# Reshaping a minibinder for the CheD surface

A cysteine at the end of a glycine-serine-cysteine stretch of loop marks this site on CheD, a probable bacterial chemoreceptor glutamine deamidase. What should a 93-residue minibinder offer the surface around it?

Target sequence: MEVRETHYLYPSALYASRTPTTVSTILGSCVAVCLWDKELRIGGINHYMLPLWNGNGLASPKFGNIAIEKLIERMLQLGSQKKNLVAKVFGGGEVIETKSHFHIGTRNIEMAETMLRELGIAIVAKSVGGPNGRKLEYDTDTGAVRQRMIQKTI

Starting binder: MKFDKYTISVKANEDNTFDVKLYDPDGKLLDEFILKVKEKNKTPEEKIKVLYEHFKEDAVLKSENSVDFPFDDKQEAIDYFYSLAYDIKFIFR

Backbone model:
């Protein structure tokens, strides 16, 4: 009798393991990039809050460019090859509209799409933008993502 | 009041609201939200503990019912302020 590994992924964190794991996370304006290697059947996921590290302070995975770079590095360390990686992208909601004109969710989406395109990693599925949050469950061994939309309460 | 950094201050209230305020380094209020949440089974102190653990990289506990997020960079603080306010609504539904 085997119990499946689970992991809750907080903002600014990354998860990748050879152990099949269901990773869950909640996204508002944040974006999760799910990477999967179909040959090894291993995956990883990040959860970033801000699109771009500008060089000041800590090069934290809370920034999209850092989070995506480090997630790929983590996958390679597990034995993956970049050519075998595919991506799924989720989140980037615009859930608070008053006073906000910075569109942080949109900027987070653009970071993932631009960087993955430049790196040659295909985005094979996405569910991005809109007014609602998302709860995700990602199975690292199969690459499957399940999501539930969360109604905003503002 | 002076913070020396751009600071987001989050206070959990007894009426199931959060005060979320953004200050410049001199203590001038730049923006704020009052966020109502549906979570009824946690005290203000328990809610702050959840926020602290969720955002541990940047969070600094201020009191039992409040947490601060200090930043040197203005744009980082502004972006974080909106991202955090969005997440509070989903963490505590």

Every structure and outcome here is computed, and none comes from an experiment. Each mutant makes two swaps in the incumbent, the best binder so far, and they carry forward only if it takes the incumbent's place.

## L35F and D58P

Problem: What follows from L35F in strand 3 and D58P in helix 1?

Solution: Predicted binding is far weaker, with no reliable placement on CheD. Binder Leu35 has no steady contact, whereas Asp58 forms a salt bridge with target Lys62. Proline removes that charge and may distort the helix.

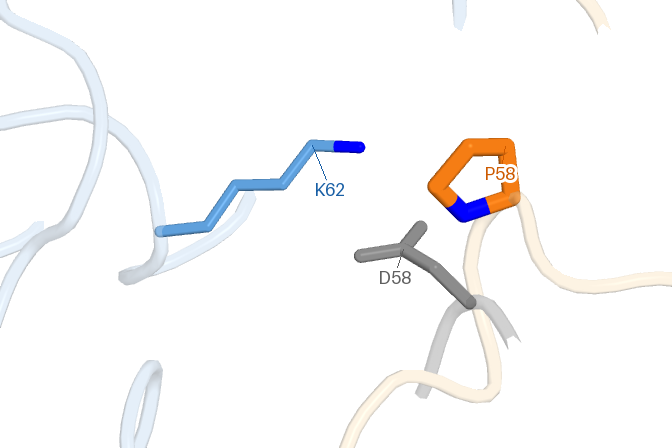
D58P beside target Lys62, with the old side chain gray, the new orange and the target blue. In every panel, a dashed line is a polar contact in that particular model; the text goes by what most predictions agree on, which may be fewer bonds.

## Y80D and Y86I

Problem: How does helix 2 respond to Y80D and Y86I?

Solution: The pair is expected to hurt badly, leaving the binder's position uncertain. Binder Tyr80 originally rests on target Met49, and Tyr86 on target Ser29, Val95 and Ile96. Aspartate probably suits a greasy methionine poorly, though either swap could be responsible.

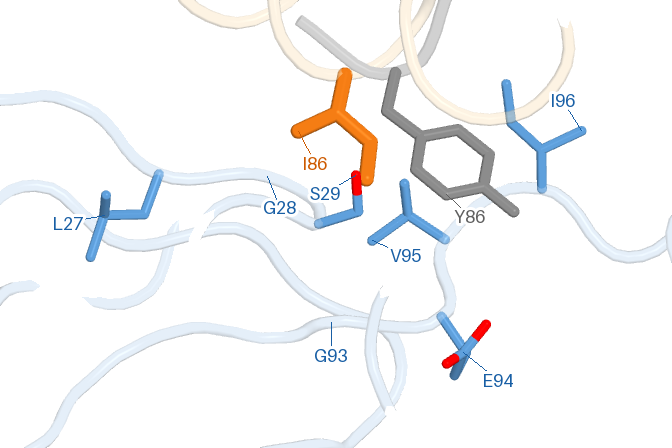
Y86I, overlaid on the earlier pose, near target Ser29, Val95 and Ile96.

## Y80V and K89V

Problem: What about two valines in helix 2, Y80V and K89V?

Solution: Again predicted binding is much weaker, and no convincing complex emerges. Binder Lys89 only grazes target Thr153 and Ile154, so suspicion falls on losing Tyr80's ring against target Met49. Valine also forms helices poorly.

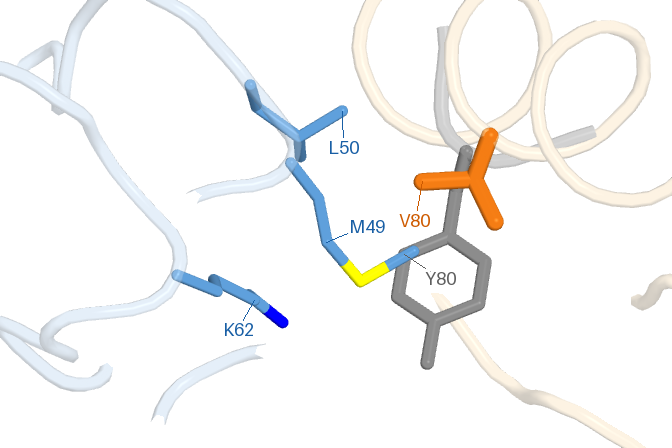
Y80V, overlaid on the earlier pose, near target Met49, Leu50 and Lys62.

## K36R and F90W

Problem: Where do K36R in strand 3 and F90W in helix 2 lead?

Solution: To weaker predicted binding. Binder position 36 hardly engages CheD. Tryptophan at 90 reaches target Ile26 but gives up Gly28, Asn132 and Lys152, while binder His54 loses its hydrogen bond to target Tyr8. The larger ring may shift the binder.

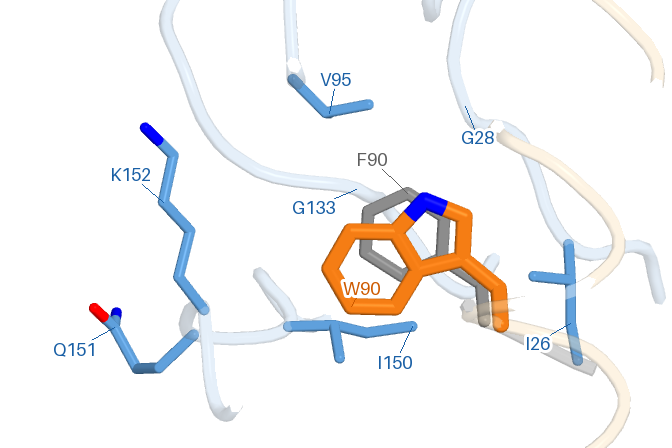
F90W among target Ile26, Gly28, Val95 and Ile150.

## F55R and Y86M

Problem: What comes of F55R in helix 1 alongside Y86M?

Solution: These swaps are expected to hurt. Arginine keeps binder Phe55's contact with target Met49 but loses Pro11, and the hydrogen bond to target Tyr8 disappears. Methionine retains the tyrosine's partners and adds target Ile104, making the arginine the likelier cause.

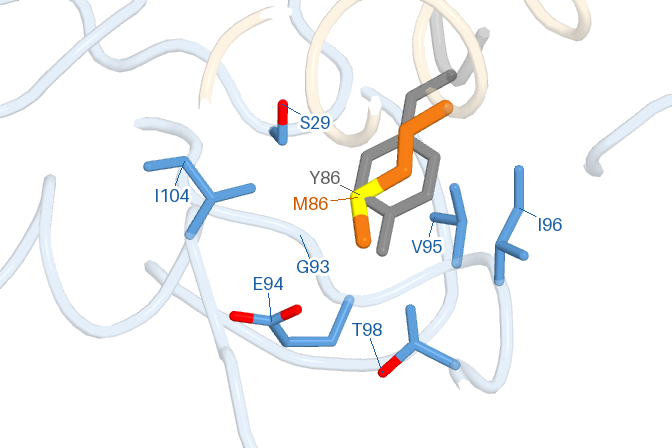
Y86M with target Ser29, Val95, Ile96 and Ile104.

## H54Y and R93S

Problem: How do H54Y in helix 1 and R93S at the binder's tail fare?

Solution: Predicted binding is stronger, and this mutant becomes the incumbent. Tyrosine preserves histidine's hydrogen bond to target Tyr8 and extends its packing from Tyr10 to Tyr8 and Pro11. Binder position 93 stays peripheral, so the broader ring plausibly explains the gain.

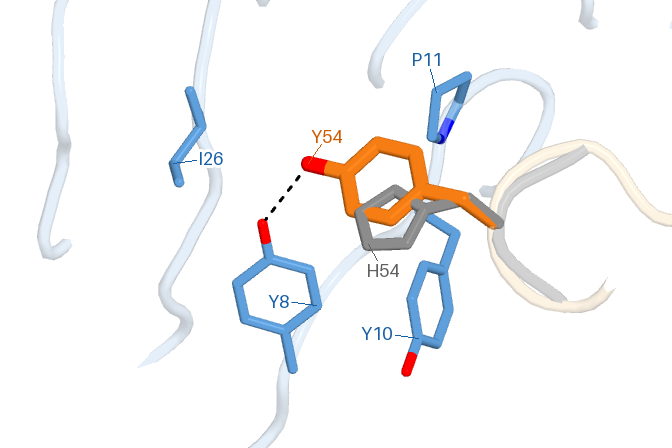
H54Y beside target Tyr8, Tyr10 and Pro11.

## Y86N and D87E

Problem: What happens with neighboring swaps in helix 2, Y86N and D87E?

Solution: Together they are expected to help, and both carry forward. Asparagine adds hydrogen bonds to the backbone of target Val95 and Ile96, in a loop that tyrosine merely leans against. Aspartate bonds only to target Gly28's backbone, while the longer glutamate also reaches those of Ser29 and Cys30. Both swaps may satisfy exposed backbone groups.

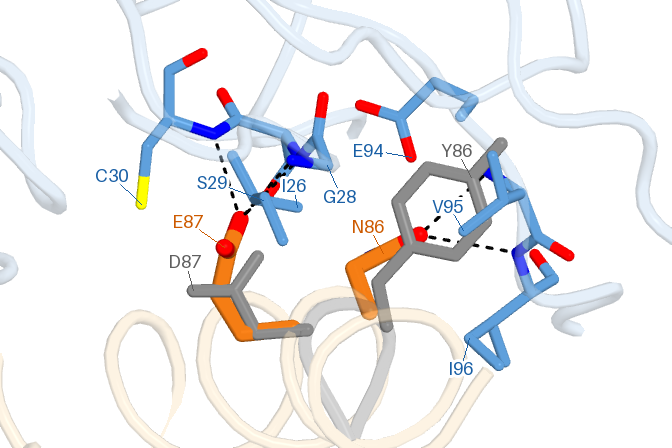
Y86N and D87E with target Gly28, Ser29, Cys30, Val95 and Ile96.

## K36E and F90V

Problem: Which way do a charge reversal, K36E, and a smaller side chain, F90V, move things?

Solution: Toward stronger predicted binding, giving a new incumbent. Valine keeps target Gly28, Val95 and Ile150, trading Asn132 and Gly133 for Ile26. Binder Glu36 has no steady partner. A compact valine may let the binder settle differently, since its Lys38 now hydrogen-bonds to target Gln151's backbone and its Asp73 to target Asn56.

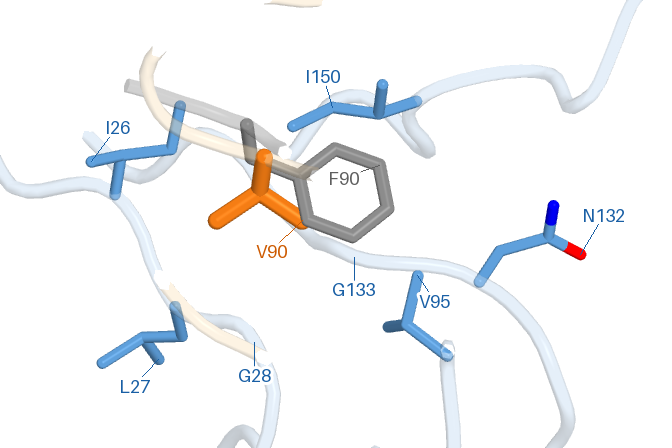
F90V among target Ile26, Gly28, Val95 and Ile150.

## E76D and Y82F

Problem: What does trimming helix 2 with E76D and Y82F do?

Solution: Predicted binding is about the same, so the incumbent stays. The shorter aspartate loses the salt bridge to target Lys62, but binder Glu57 forms one, perhaps compensating. The ring at 82 stays against target Phe102 and exchanges Thr98 for Ile104.

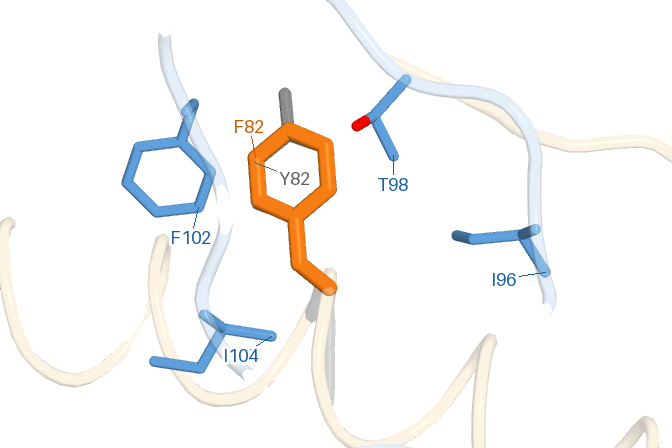
Y82F near target Thr98, Phe102 and Ile104.

## Q75K and N86Q

Problem: And Q75K with N86Q, in the same helix?

Solution: The prediction hardly moves. Lysine brings a like charge near target Arg107. Glutamine at 86 keeps the backbone hydrogen bond to target Val95 but drops the one to Ile96. New packing, including binder Ile78 against target Phe102, may offset these costs.

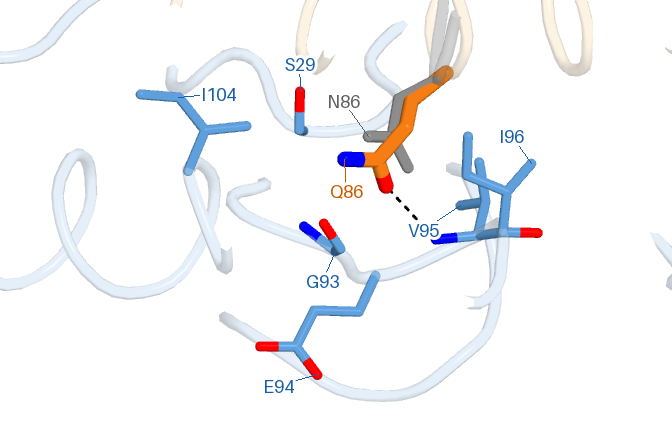
N86Q beside target Ser29, Val95 and Ile96.

## D79H and K89R

Problem: What is the effect of D79H and K89R, also in helix 2?

Solution: Modelled binding holds level. Histidine gives up aspartate's salt bridge to target Arg107, keeps Ile104 and adds Phe102. Arginine at 89 retains target Val95 but loses Ile96. That salt bridge appears replaceable.

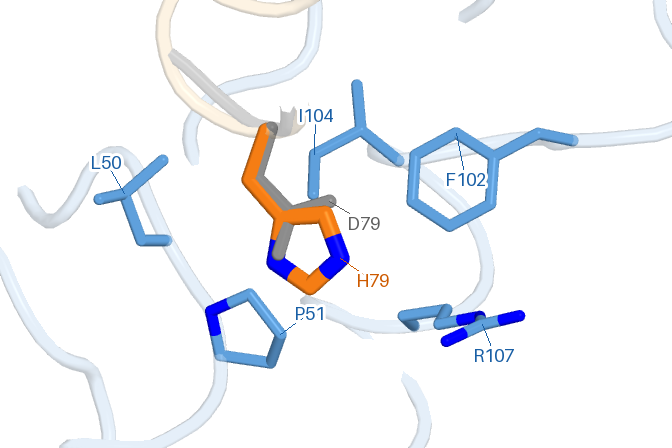
D79H near target Phe102, Ile104 and Arg107.

## Y54Q and Y82F

Problem: What if each helix gives up a tyrosine, through Y54Q and Y82F?

Solution: Predicted binding is essentially unchanged. Glutamine loses target Pro11 but still hydrogen-bonds to Tyr8 and lies against Tyr8 and Tyr10, so a ring seems optional here. Phenylalanine again trades target Thr98 for Ile104.

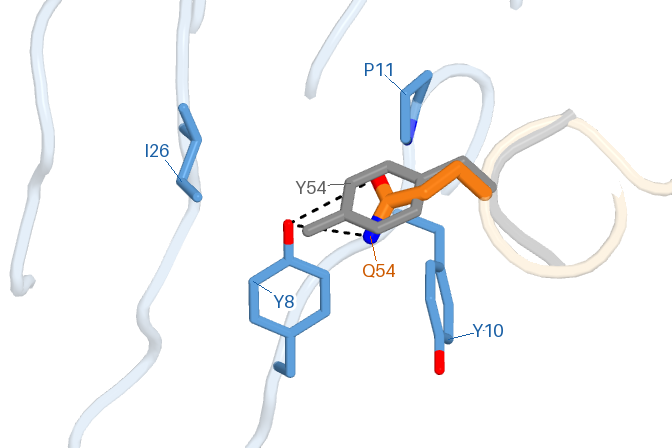
Y54Q with target Tyr8, Tyr10 and Pro11.

## E76P and Y80T

Problem: How does helix 2 take E76P and Y80T?

Solution: This mutant is predicted to bind more weakly. Proline abandons both the salt bridge to target Lys62 and the contact with Phe63. Threonine only brushes target Leu50, where tyrosine covers Met49 and Leu50. Lost packing and a less stable helix could both contribute.

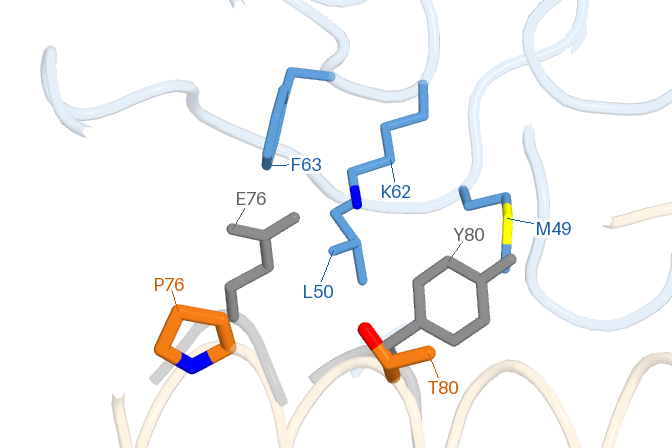
Y80T and E76P near target Met49, Leu50, Lys62 and Phe63.

## F33L and D58W

Problem: What results from F33L in strand 3 and D58W in helix 1?

Solution: Predicted binding falls sharply. Leucine scarcely reaches target Ile96, whereas phenylalanine presses on Ile96 and Thr98. Tryptophan touches target Ser12 and Lys62 but cannot replace aspartate's salt bridge. Either loss may matter.

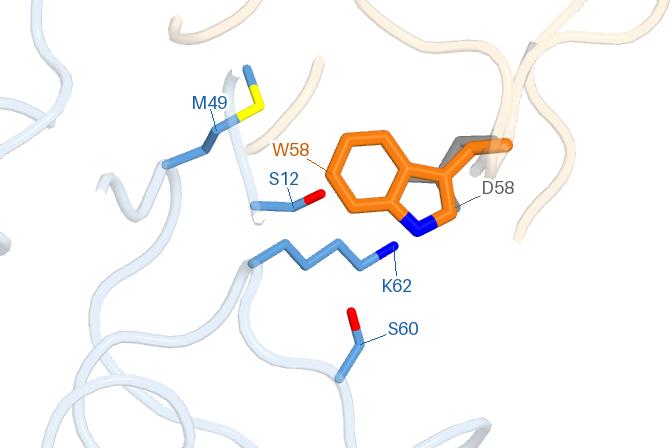
D58W beside target Ser12 and Lys62.

## F55Y and V90R

Problem: What do an added hydroxyl, F55Y, and an added charge, V90R, bring?

Solution: They are expected to hurt greatly. Tyrosine keeps target Pro11 and Met49. Arginine touches target Ile26 and Leu27 but loses valine's contacts with Gly28, Val95 and Ile150. A long, charged side chain probably fits this nonpolar patch poorly, although the hydroxyl may share the blame.

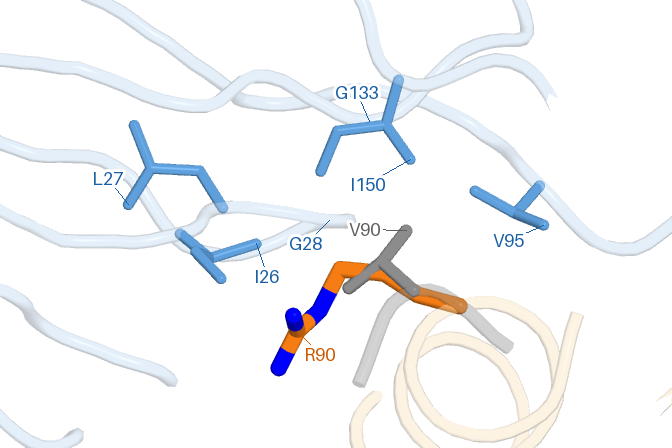
V90R among target Ile26, Leu27, Val95 and Ile150.

## Y54W and Y80F

Problem: How do two aromatic exchanges, Y54W and Y80F, compare with the incumbent?

Solution: They roughly tie in predicted binding. Tryptophan loses the hydrogen bond to target Tyr8 but adds packing against Ile26, possibly an even trade. Phenylalanine still covers target Met49 and Leu50, suggesting that the hydroxyl at binder position 80 is dispensable.

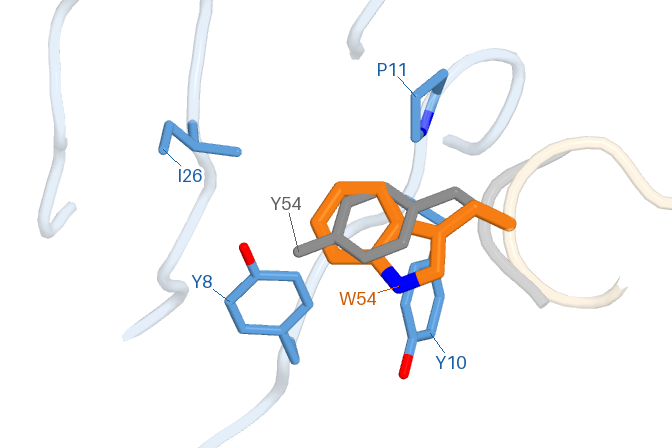
Y54W with target Tyr8, Tyr10, Pro11 and Ile26.

## F55Q and N86F

Problem: What if a ring becomes an amide, F55Q, and an amide becomes a ring, N86F?

Solution: Predicted binding is far weaker. Glutamine still meets target Pro11 and Met49, though it is more polar. Phenylalanine spreads across more of CheD but forfeits the backbone hydrogen bonds to target Val95 and Ile96. Wider contact apparently cannot make up for the altered chemistry.

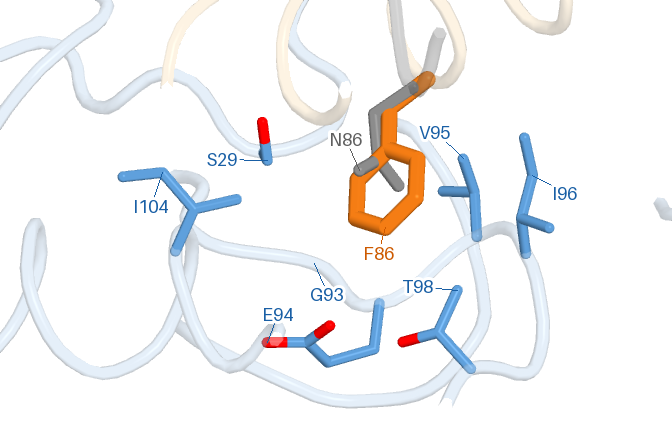
N86F near target Ser29, Val95, Ile96 and Ile104.

## H54Y, Y86N, D87E, K36E and F90V together

The best design carries these five swaps plus R93S, and its predicted binding is far stronger than the starting binder's.

Final binder: MKFDKYTISVKANEDNTFDVKLYDPDGKLLDEFILEVKEKNKTPEEKIKVLYEYFKEDAVLKSENSVDFPFDDKQEAIDYFYSLANEIKVIFS

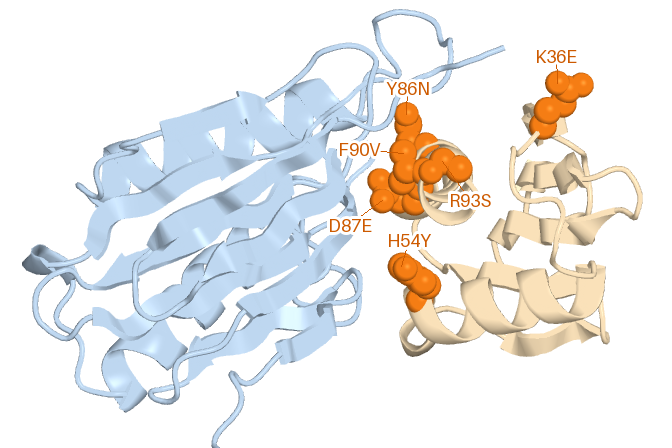
The final complex, with CheD pale blue, the binder pale orange and the swapped side chains as orange spheres.

So what does CheD want? Because swaps come in pairs, individual preferences remain inferences. In helix 2, the predictions favor polar side chains that reach loop backbone: glutamate at 87 for target Gly28 through Cys30, and asparagine or glutamine at 86 beside target Val95 and Ile96. They also favor compact, nonpolar valine at 90, an aromatic ring at 80 over target Met49 and Leu50, and either tyrosine or phenylalanine at 82 against target Phe102.

In helix 1, they favor tyrosine, glutamine or tryptophan at 54 against target Tyr8 and Tyr10, phenylalanine at 55 on target Pro11 and Met49, and aspartate at 58 for target Lys62. Binder Phe33 and an acid at 76 look worth keeping. The predictions argue against helix prolines, small residues at 80, polar replacements at 55, purely nonpolar residues at 86, and bulk or positive charge at 90.